The target was dynein light chain.

Target sequence: MADKSELNINSNDKVVVKSVDMADEQQEVAIQLAQTSLAKFTTEKDVAANIKKEFDRKYLPNWHCIVGRSFGSYVTHETRQFIYFYVNDTAILLFKTS

Starting nanobody, numbered sequentially along the chain: EVQLVESGGGLVQPGGSLRLSCAASGGTSSVYIMGWFRQAPGKEREFVAAILMILAVPAYADSVKGRFTISADNSKNTAYLQMNSLKPEDTAVYYCAKDVLYKPADWGQGTLVTVSS

This is the structural model for those sequences.
């Protein structure tokens, strides 16, 4: 049985922002990039890599991204450059350091 | 109040090319996903391609990879679908949609693409 790449055209992804220090437009970019990355890649590592690389390209380095189902974190970040959110059951931590 | 203006469909021979466009207006956000789905007679609507407009990050269905290219012109809020090496199985009504992966999508009315000799 062959696998097919299909995206749910009527997706009802549940997005919950848990903690944020980031401008509204940038938050929306992060959320939508996470949704696209989760649809495109099958491993949490590849999802995190894609989010980090695209943020570095758009907003300049150094961004860091962690993707997983459950993790603790304690990080230092640049002011206005931090978001921690869920897309369904997947947690995404995204922040910038100098 | 989102409005989508689609263009570019038509009749083309196998191996030919078409370029679809979809311009969005009436939305308030600069961060959104545009995409195309297609539906052939008697078949389910299927995903073709999508692009996160602000970053120009694309995604493609396996059946079109290497043949179709989606791109964004953010100055015009317009996405383009370049369809090359067209095959008879690409014949379908192509629907543009806005926010296809994030929220319930806004849909265009569709444009017919017919690939036949």
């Amino acid at each position: 049985m062959a696998d097919k790449s299909e995206l749910n055209i009527n997706s009802n992804d549940k997005v919950v922002v848990k903690s944020v220090d980031m401008a509204d437009e940038q938050q929306e970019v992060a959320i939508q990039l996470a949704q696209t990355s989760l649809a495109k890649f099958t491993t949490e590592k590849d999802v995190a890599a894609n989010i980090k690389k695209e943020f570095d390209r758009k907003y300049l380095p150094n961004w860091h991204c962690i993707v997983g189902r459950s993790f603790g974190s304690y990080v230092t970040h640049e002011t206005r450059q931090f978001i921690y959110f869920y897309v369904n059951d997947t947690a995404i931590l995204l922040f910038k350091t100098s | 109040e989102v409005q989508l203006v689609e263009s570019g469909g038509g009749l083309v021979q196998p191996g030919g090319s078409l370029r679809l466009s979809c311009a969005a207006s009436g939305g308030t956000s600069s961060v959104y996903i545009m995409g195309w789905f297609r539906q052939a007679p008697g078949k389910e609507r299927e995903f073709v391609a999508a692009i996160l407009m602000i970053l120009a990050v694309p995604a493609y269905a396996d059946s079109v990879k290497g043949r179709f290219t989606i791109s964004a012109d953010n100055s015009k809020n317009t996405a383009y679908l370049q369809m090359n090496s067209l095959k008879p199985e690409d014949t379908a009504v192509y629907y543009c949609a806005k926010d296809v992966l994030y929220k319930p999508a806004d849909w265009g009315q569709g444009t017919l693409v017919t690939v036949s000799s």

All structures and binding effects described here came from computational prediction, and none was measured.

## Variant 1: S29G and L55F

The binder's S29G removed a small polar side chain from CDR1, and L55F put an aromatic ring in CDR2. The starting design, serving as the current lead, had no reliable placement on the target, so neither old residue had known contacts. The pair was predicted to render the binder less sticky toward the target. Its placement also remained uncertain, leaving no structural explanation.

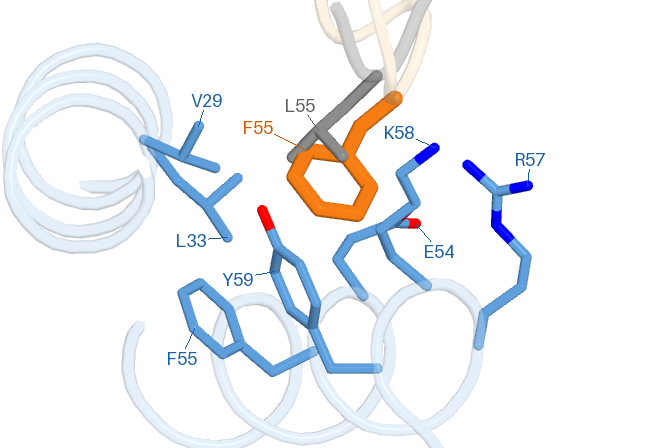
The binder's L55F is shown with target V29, L33, E54, F55, R57, K58 and Y59, with the old side chain gray, the new one orange and target residues blue. In every panel, a dashed line is a polar contact in that particular model; some don't hold up in repeat predictions, and the text doesn't count them.

## Variant 2: I54W and L101V

I54W enlarged a hydrophobic side chain in CDR2, while L101V shortened one in CDR3. Neither original had an assignable partner. The variant's computed affinity was lower than that of the current lead. No dependable binding mode emerged, and the effects of the two changes could not be separated.

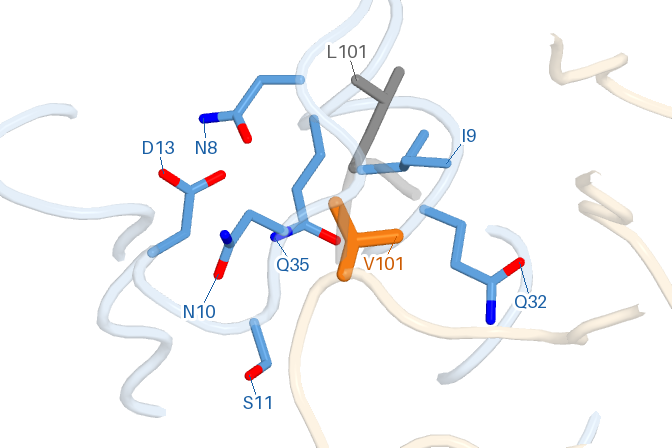
L101V is shown with target residues including I9, Q32 and Q35.

## Variant 3: S29Y and Y102D

S29Y added an aromatic ring to CDR1, and Y102D traded one in CDR3 for a negative charge. What the old residues touched was unknown. As a result of these changes, predicted affinity fell. The model again failed to settle on a complex, so the cause stayed open.

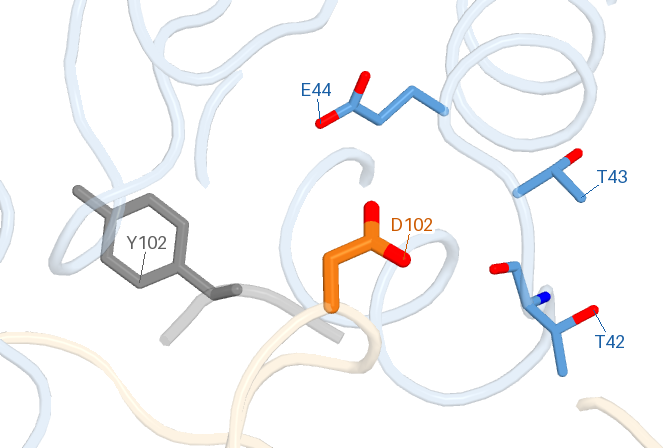
Y102D is shown with target T42, T43 and E44, with the old binder laid onto the new pose.

## Variant 4: S29D and Y32F

Both changes lay in CDR1, where contacts were still undefined: S29D introduced a carboxylate, and Y32F removed a hydroxyl. Here the pair lowered modelled binding. With the orientation unresolved, no particular interaction could be blamed, and the starting design remained the current lead.

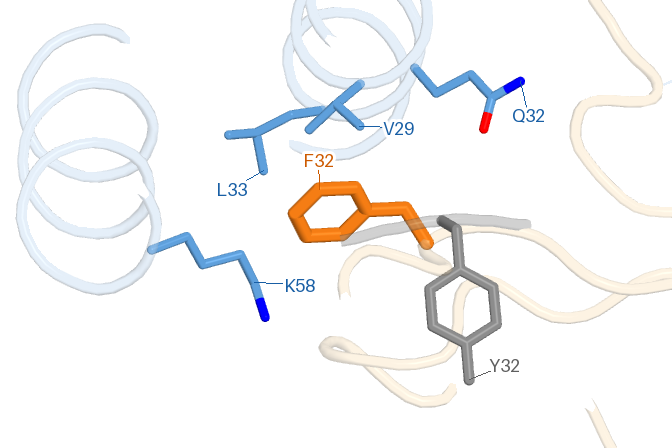
Y32F is shown with target V29, Q32, L33 and K58, with the old binder laid onto the new pose.

## Variant 5: A56S

A56S added a hydroxyl to a CDR2 alanine whose partners were likewise unknown. The variant was predicted to be better able to bind the target, and it became the current lead.

The binder now had a credible position against the target's helices, although S56 itself made no consistent contact. Serine may have influenced the shape or hydration of the loop, but the contacts did not explain the gain.

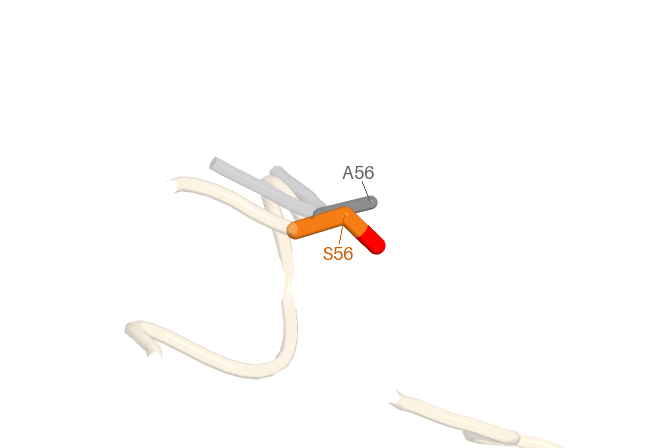
A56S is shown with no target residue near enough to be drawn.

## Variant 6: S30K

In CDR1, S30 formed a hydrogen bond with the target's E25. S30K replaced it with a long, positively charged side chain. Against the current lead, this was predicted to make a far poorer binder.

The complex was no longer well defined. Lysine can pair with glutamate, but this binding mode may have depended on the short reach of serine's hydroxyl.

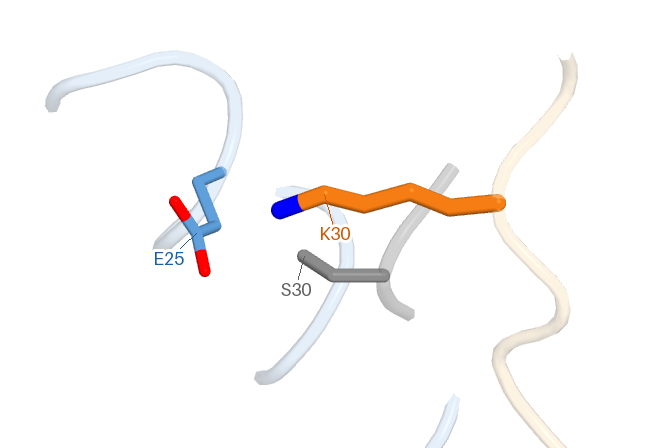
S30K is shown with target E25.

## Variant 7: Y32I and L101Y

Y32I replaced a CDR1 ring that only grazed the target's Q32. L101Y put a ring in place of the CDR3 leucine resting against the target's Q35. In the prediction, these changes rendered the binder much less sticky. No trustworthy new contacts could be read, and either altered shape might have disturbed the fit.

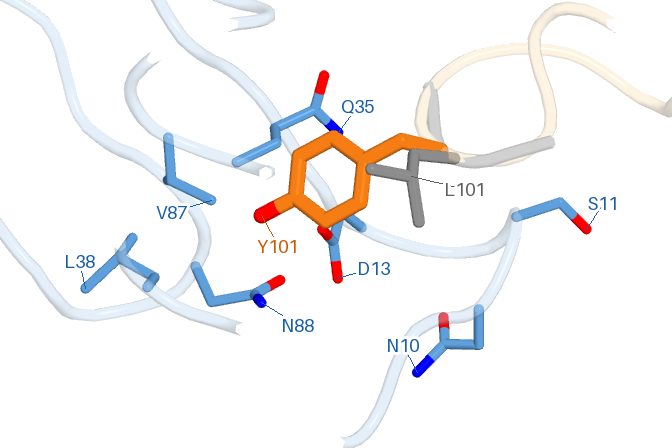
L101Y is shown with target residues including Q35, L38 and V87, with the variant laid onto the earlier design's pose.

## Variant 8: S30R and P58Y

S30R replaced the serine bonded to the target's E25, and P58Y replaced a CDR2 proline lightly touching the target's K40. Computed affinity was far below that of the current lead.

The binder lost its defined position. This echoed S30K and suggested that a long basic residue at position 30 suited this arrangement poorly, though the bulky tyrosine could also have contributed.

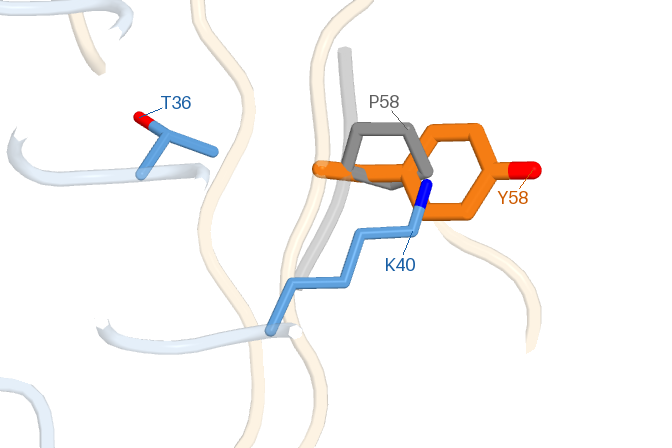
P58Y is shown with target T36 and K40, with the variant laid onto the earlier design's pose.

## Variant 9: L55F and L101D

The binder's L55 nestled against the target's V29, L33 and K58, while L101 lay against its Q35. L55F made the first aromatic, and L101D made the second acidic. With these changes, a great deal of predicted affinity was lost.

The docking became unreliable. The target's valine, leucine and the hydrocarbon stem of its lysine offered a greasy patch that may have fitted leucine better than a rigid ring, but the aspartate's share was unknown.

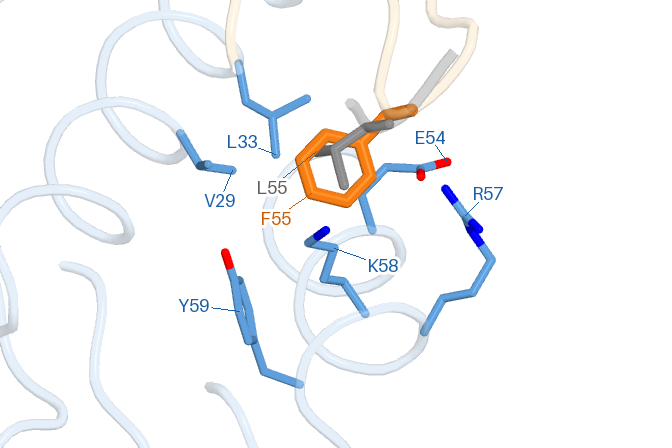
L55F is shown with target V29, L33, E54, R57, K58 and Y59.

## Variant 10: L55G and L101P

L55G removed the side chain covering the target's V29, L33 and K58. L101P replaced the leucine beside the target's Q35 with a residue that constrains the backbone. Here the pair sharply lowered modelled binding.

No convincing complex remained. Lost hydrophobic burial and altered loop conformations were both plausible causes.

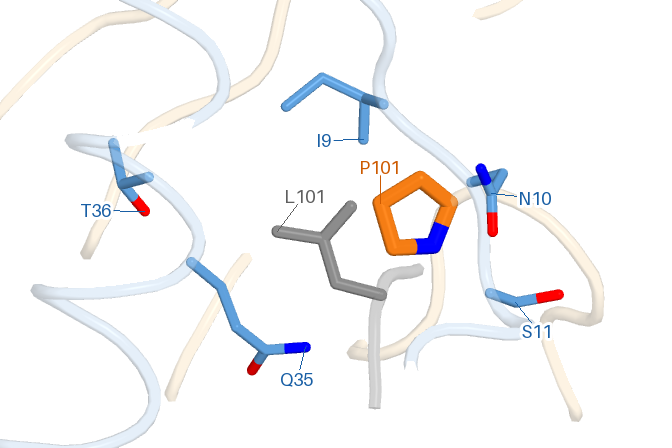
L101P is shown with target residues including I9, Q35 and T36, with the variant laid onto the earlier design's pose.

## Variant 11: I54V and L101I

I54V trimmed the isoleucine that leaned on the target's V29, and L101I moved the branch point of the leucine contacting its Q35. The variant was expected to be far less able to bind the target.

Its placement was uncertain. Both side chains stayed hydrophobic, so length or branching presumably mattered at one or both positions.

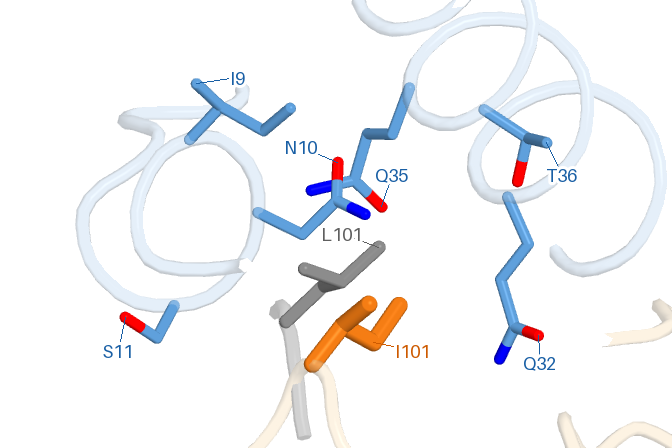
L101I is shown with target residues including I9, Q32 and Q35.

## Variant 12: S29A

S29A removed the hydroxyl from a CDR1 serine that had no persistent contact with the target. Against the current lead, the change was predicted to leave a much poorer binder.

The binding mode dissolved into uncertainty, which the contacts did not explain. Since the variants carrying glycine, tyrosine or aspartate there had also fared worse, serine may have supported the loop's own structure.

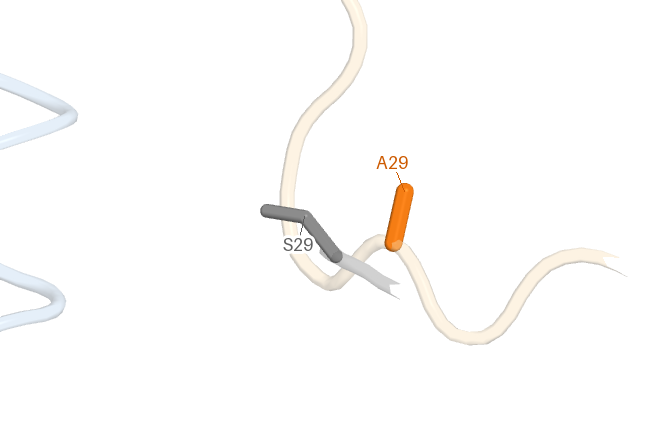
S29A is shown with the variant laid onto the earlier design's pose and no target residue near enough to be drawn.

## Variant 13: L55E and K103Q

L55E put a charge in place of the leucine on the target's V29, L33 and K58. K103Q neutralized a CDR3 lysine that formed a salt bridge with the target's E28. Together they were predicted to render the binder far less sticky.

No reliable geometry was found. Burying a carboxylate is costly, and glutamine cannot form an ion pair, so either change could have hurt.

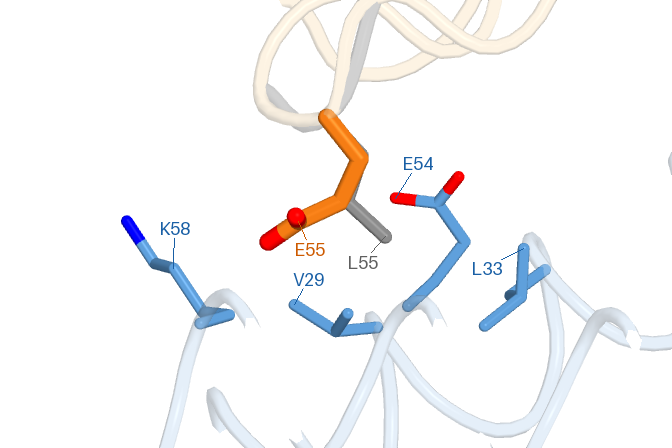
L55E is shown with target V29, L33, E54 and K58, with the variant laid onto the earlier design's pose.

## Variant 14: L101G and K103R

In CDR3, L101G removed the side chain lying against the target's Q35, and K103R exchanged the lysine paired with its E28 for arginine. The variant's computed affinity was higher than the current lead's, and both changes were carried forward.

R103 kept the salt bridge, while G101 only brushed the target's L7, I9, D13 and Q35. The binder's A59 now packed against the target's A39, and its Y102 against the target's I31. A more flexible CDR3 may have let these neighbors settle, although neither change was tested alone.

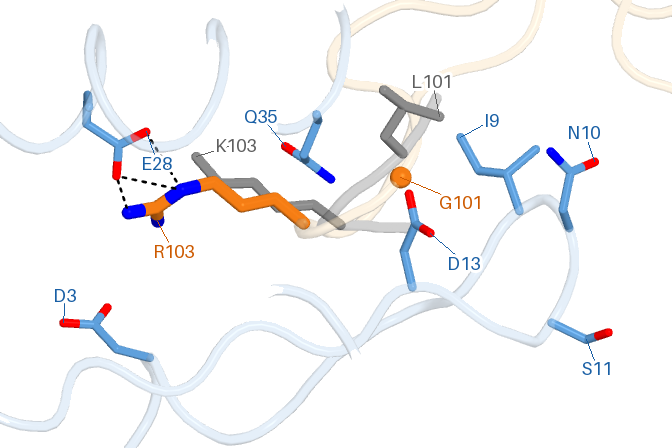
L101G and K103R are shown with target residues including I9, D13, E28 and Q35.

## Variant 15: P58A and D99A

P58A replaced the CDR2 proline that skimmed the target's T36 and K40. D99A removed a CDR3 charge with no regular partner on the target. As a result, predicted affinity rose, and this variant became the current lead.

The binder shifted on the target. A58 lightly touched the target's K40, and A99 its N8 and Q32, while the S30 hydrogen bond to target E25 and the R103 salt bridge to target E28 disappeared. Shedding a charge or freeing the backbone may have allowed a better overall fit, but the listed contacts alone did not account for the gain.

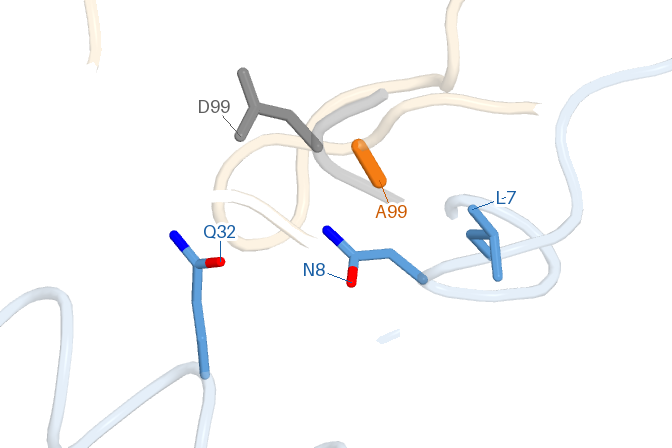
D99A is shown with target L7, N8 and Q32.

## Variant 16: S30K and G101L

S30K replaced a serine that now only grazed the target's E25. G101L restored leucine where glycine had glancing contact with the target's Q32 and Q35. Here the pair greatly raised modelled binding and was carried into the current lead.

K30 still only grazed E25, but L101 packed against the target's E28 and I31, a different site from its earlier one. Backbone hydrogen bonds appeared between binder L55 and target R57, and between binder A99 and target Q32.

The leucine's new packing was a plausible contributor, though it was not isolated. S30K had been predicted to harm binding in variant 6, when it displaced a hydrogen bond that had since been lost anyway. The effect of a change thus appeared to depend on how the binder sat.

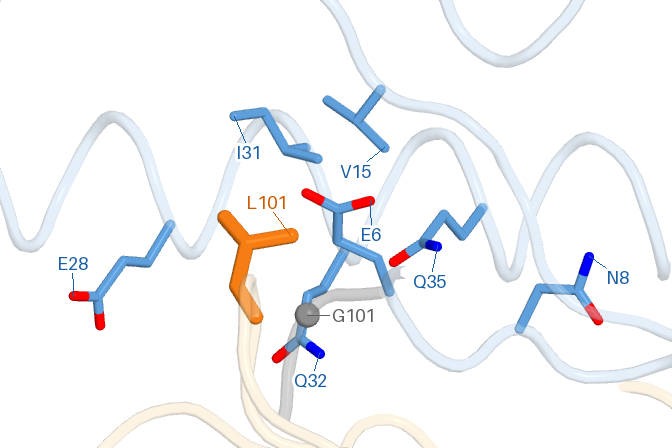
G101L is shown with target residues including V15, E28, I31 and Q32.

## Variant 17: I54W and Y102K

I54W enlarged the residue now resting on the target's K58. Y102K replaced the ring lying against V15, in a target strand, with a flexible charged chain. The variant was predicted to be much less able to bind.

W54 made only slight contact with K58, and K102 had no stable partner. The binder's V31 gained packing against the target's Q32, but the backbone hydrogen bonds at L55 and A99 were lost. Poorer packing in either loop probably disturbed the wider interface.

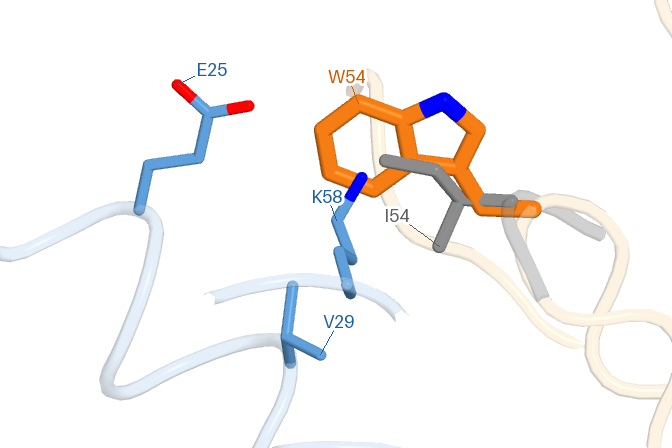
I54W is shown with target E25, V29 and K58.

## Variant 18: L55I

L55I changed only the branching of the leucine that packed against the target's V29, L33 and K58 and made a backbone hydrogen bond to its R57. Against the current lead, this was predicted to leave a far poorer binder.

I55 retained all those partners. The binder's A58 gained a backbone hydrogen bond to the target's K40, while A59 lost its packing against the target's A39. These differences hardly explained so large a drop. Branching closer to the backbone may have strained CDR2, consistent with every replacement of L55 having appeared in a less favorable variant.

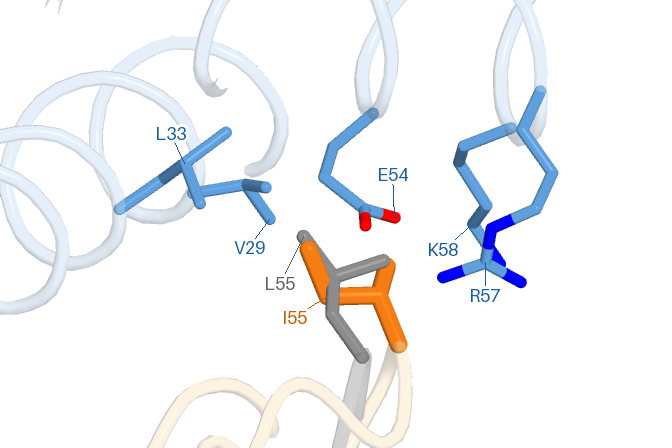
L55I is shown with target V29, L33, E54, R57 and K58.

## What the predictions favored

The best design was variant 16, with a confidently modelled interface and far better predicted binding than the start. It carried S30K, A56S, P58A, D99A and K103R, with position 101 back at leucine.

Final sequence: EVQLVESGGGLVQPGGSLRLSCAASGGTSKVYIMGWFRQAPGKEREFVAAILMILSVAAYADSVKGRFTISADNSKNTAYLQMNSLKPEDTAVYYCAKAVLYRPADWGQGTLVTVSS

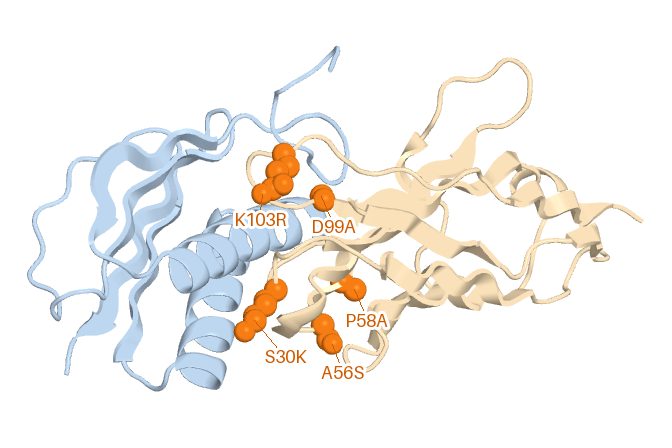
The whole final complex is shown with the target pale blue, the binder pale orange and side chains that differ from the start as orange spheres.

The predictions favored hydrophobic coverage of the target's helices, led by CDR2. Binder L55 covered target V29, L33 and K58, with L52 on Q32 and L33, I54 on K58, V57 on L33, T36 and E54, and the small A59 on A39 and K40. Nearby, binder V31 lay on target E28 and V29. In CDR3, the favored residues were leucine at 101, against target E28 and I31, and an aromatic at 102, against target V15. The binder's I33 and framework F37 and F47 gathered around I9 in a target loop. Several of these positions were never varied, so their importance was inferred from contacts alone.

Polar anchoring came from backbone hydrogen bonds, linking binder Y32 and A99 to target Q32 and binder L55 to target R57. The earlier side-chain bonds to target E25 and E28 proved dispensable in the models.

The predictions favored keeping serine at binder positions 29 and 56 and, above all, leucine at 55, where even isoleucine fared badly. On the weaker evidence of paired changes, they favored alanine at 58 and 99 and argued against resizing I54 or putting a charge at 102. Lysine at 30 belonged in a favored design only after the binder had shifted.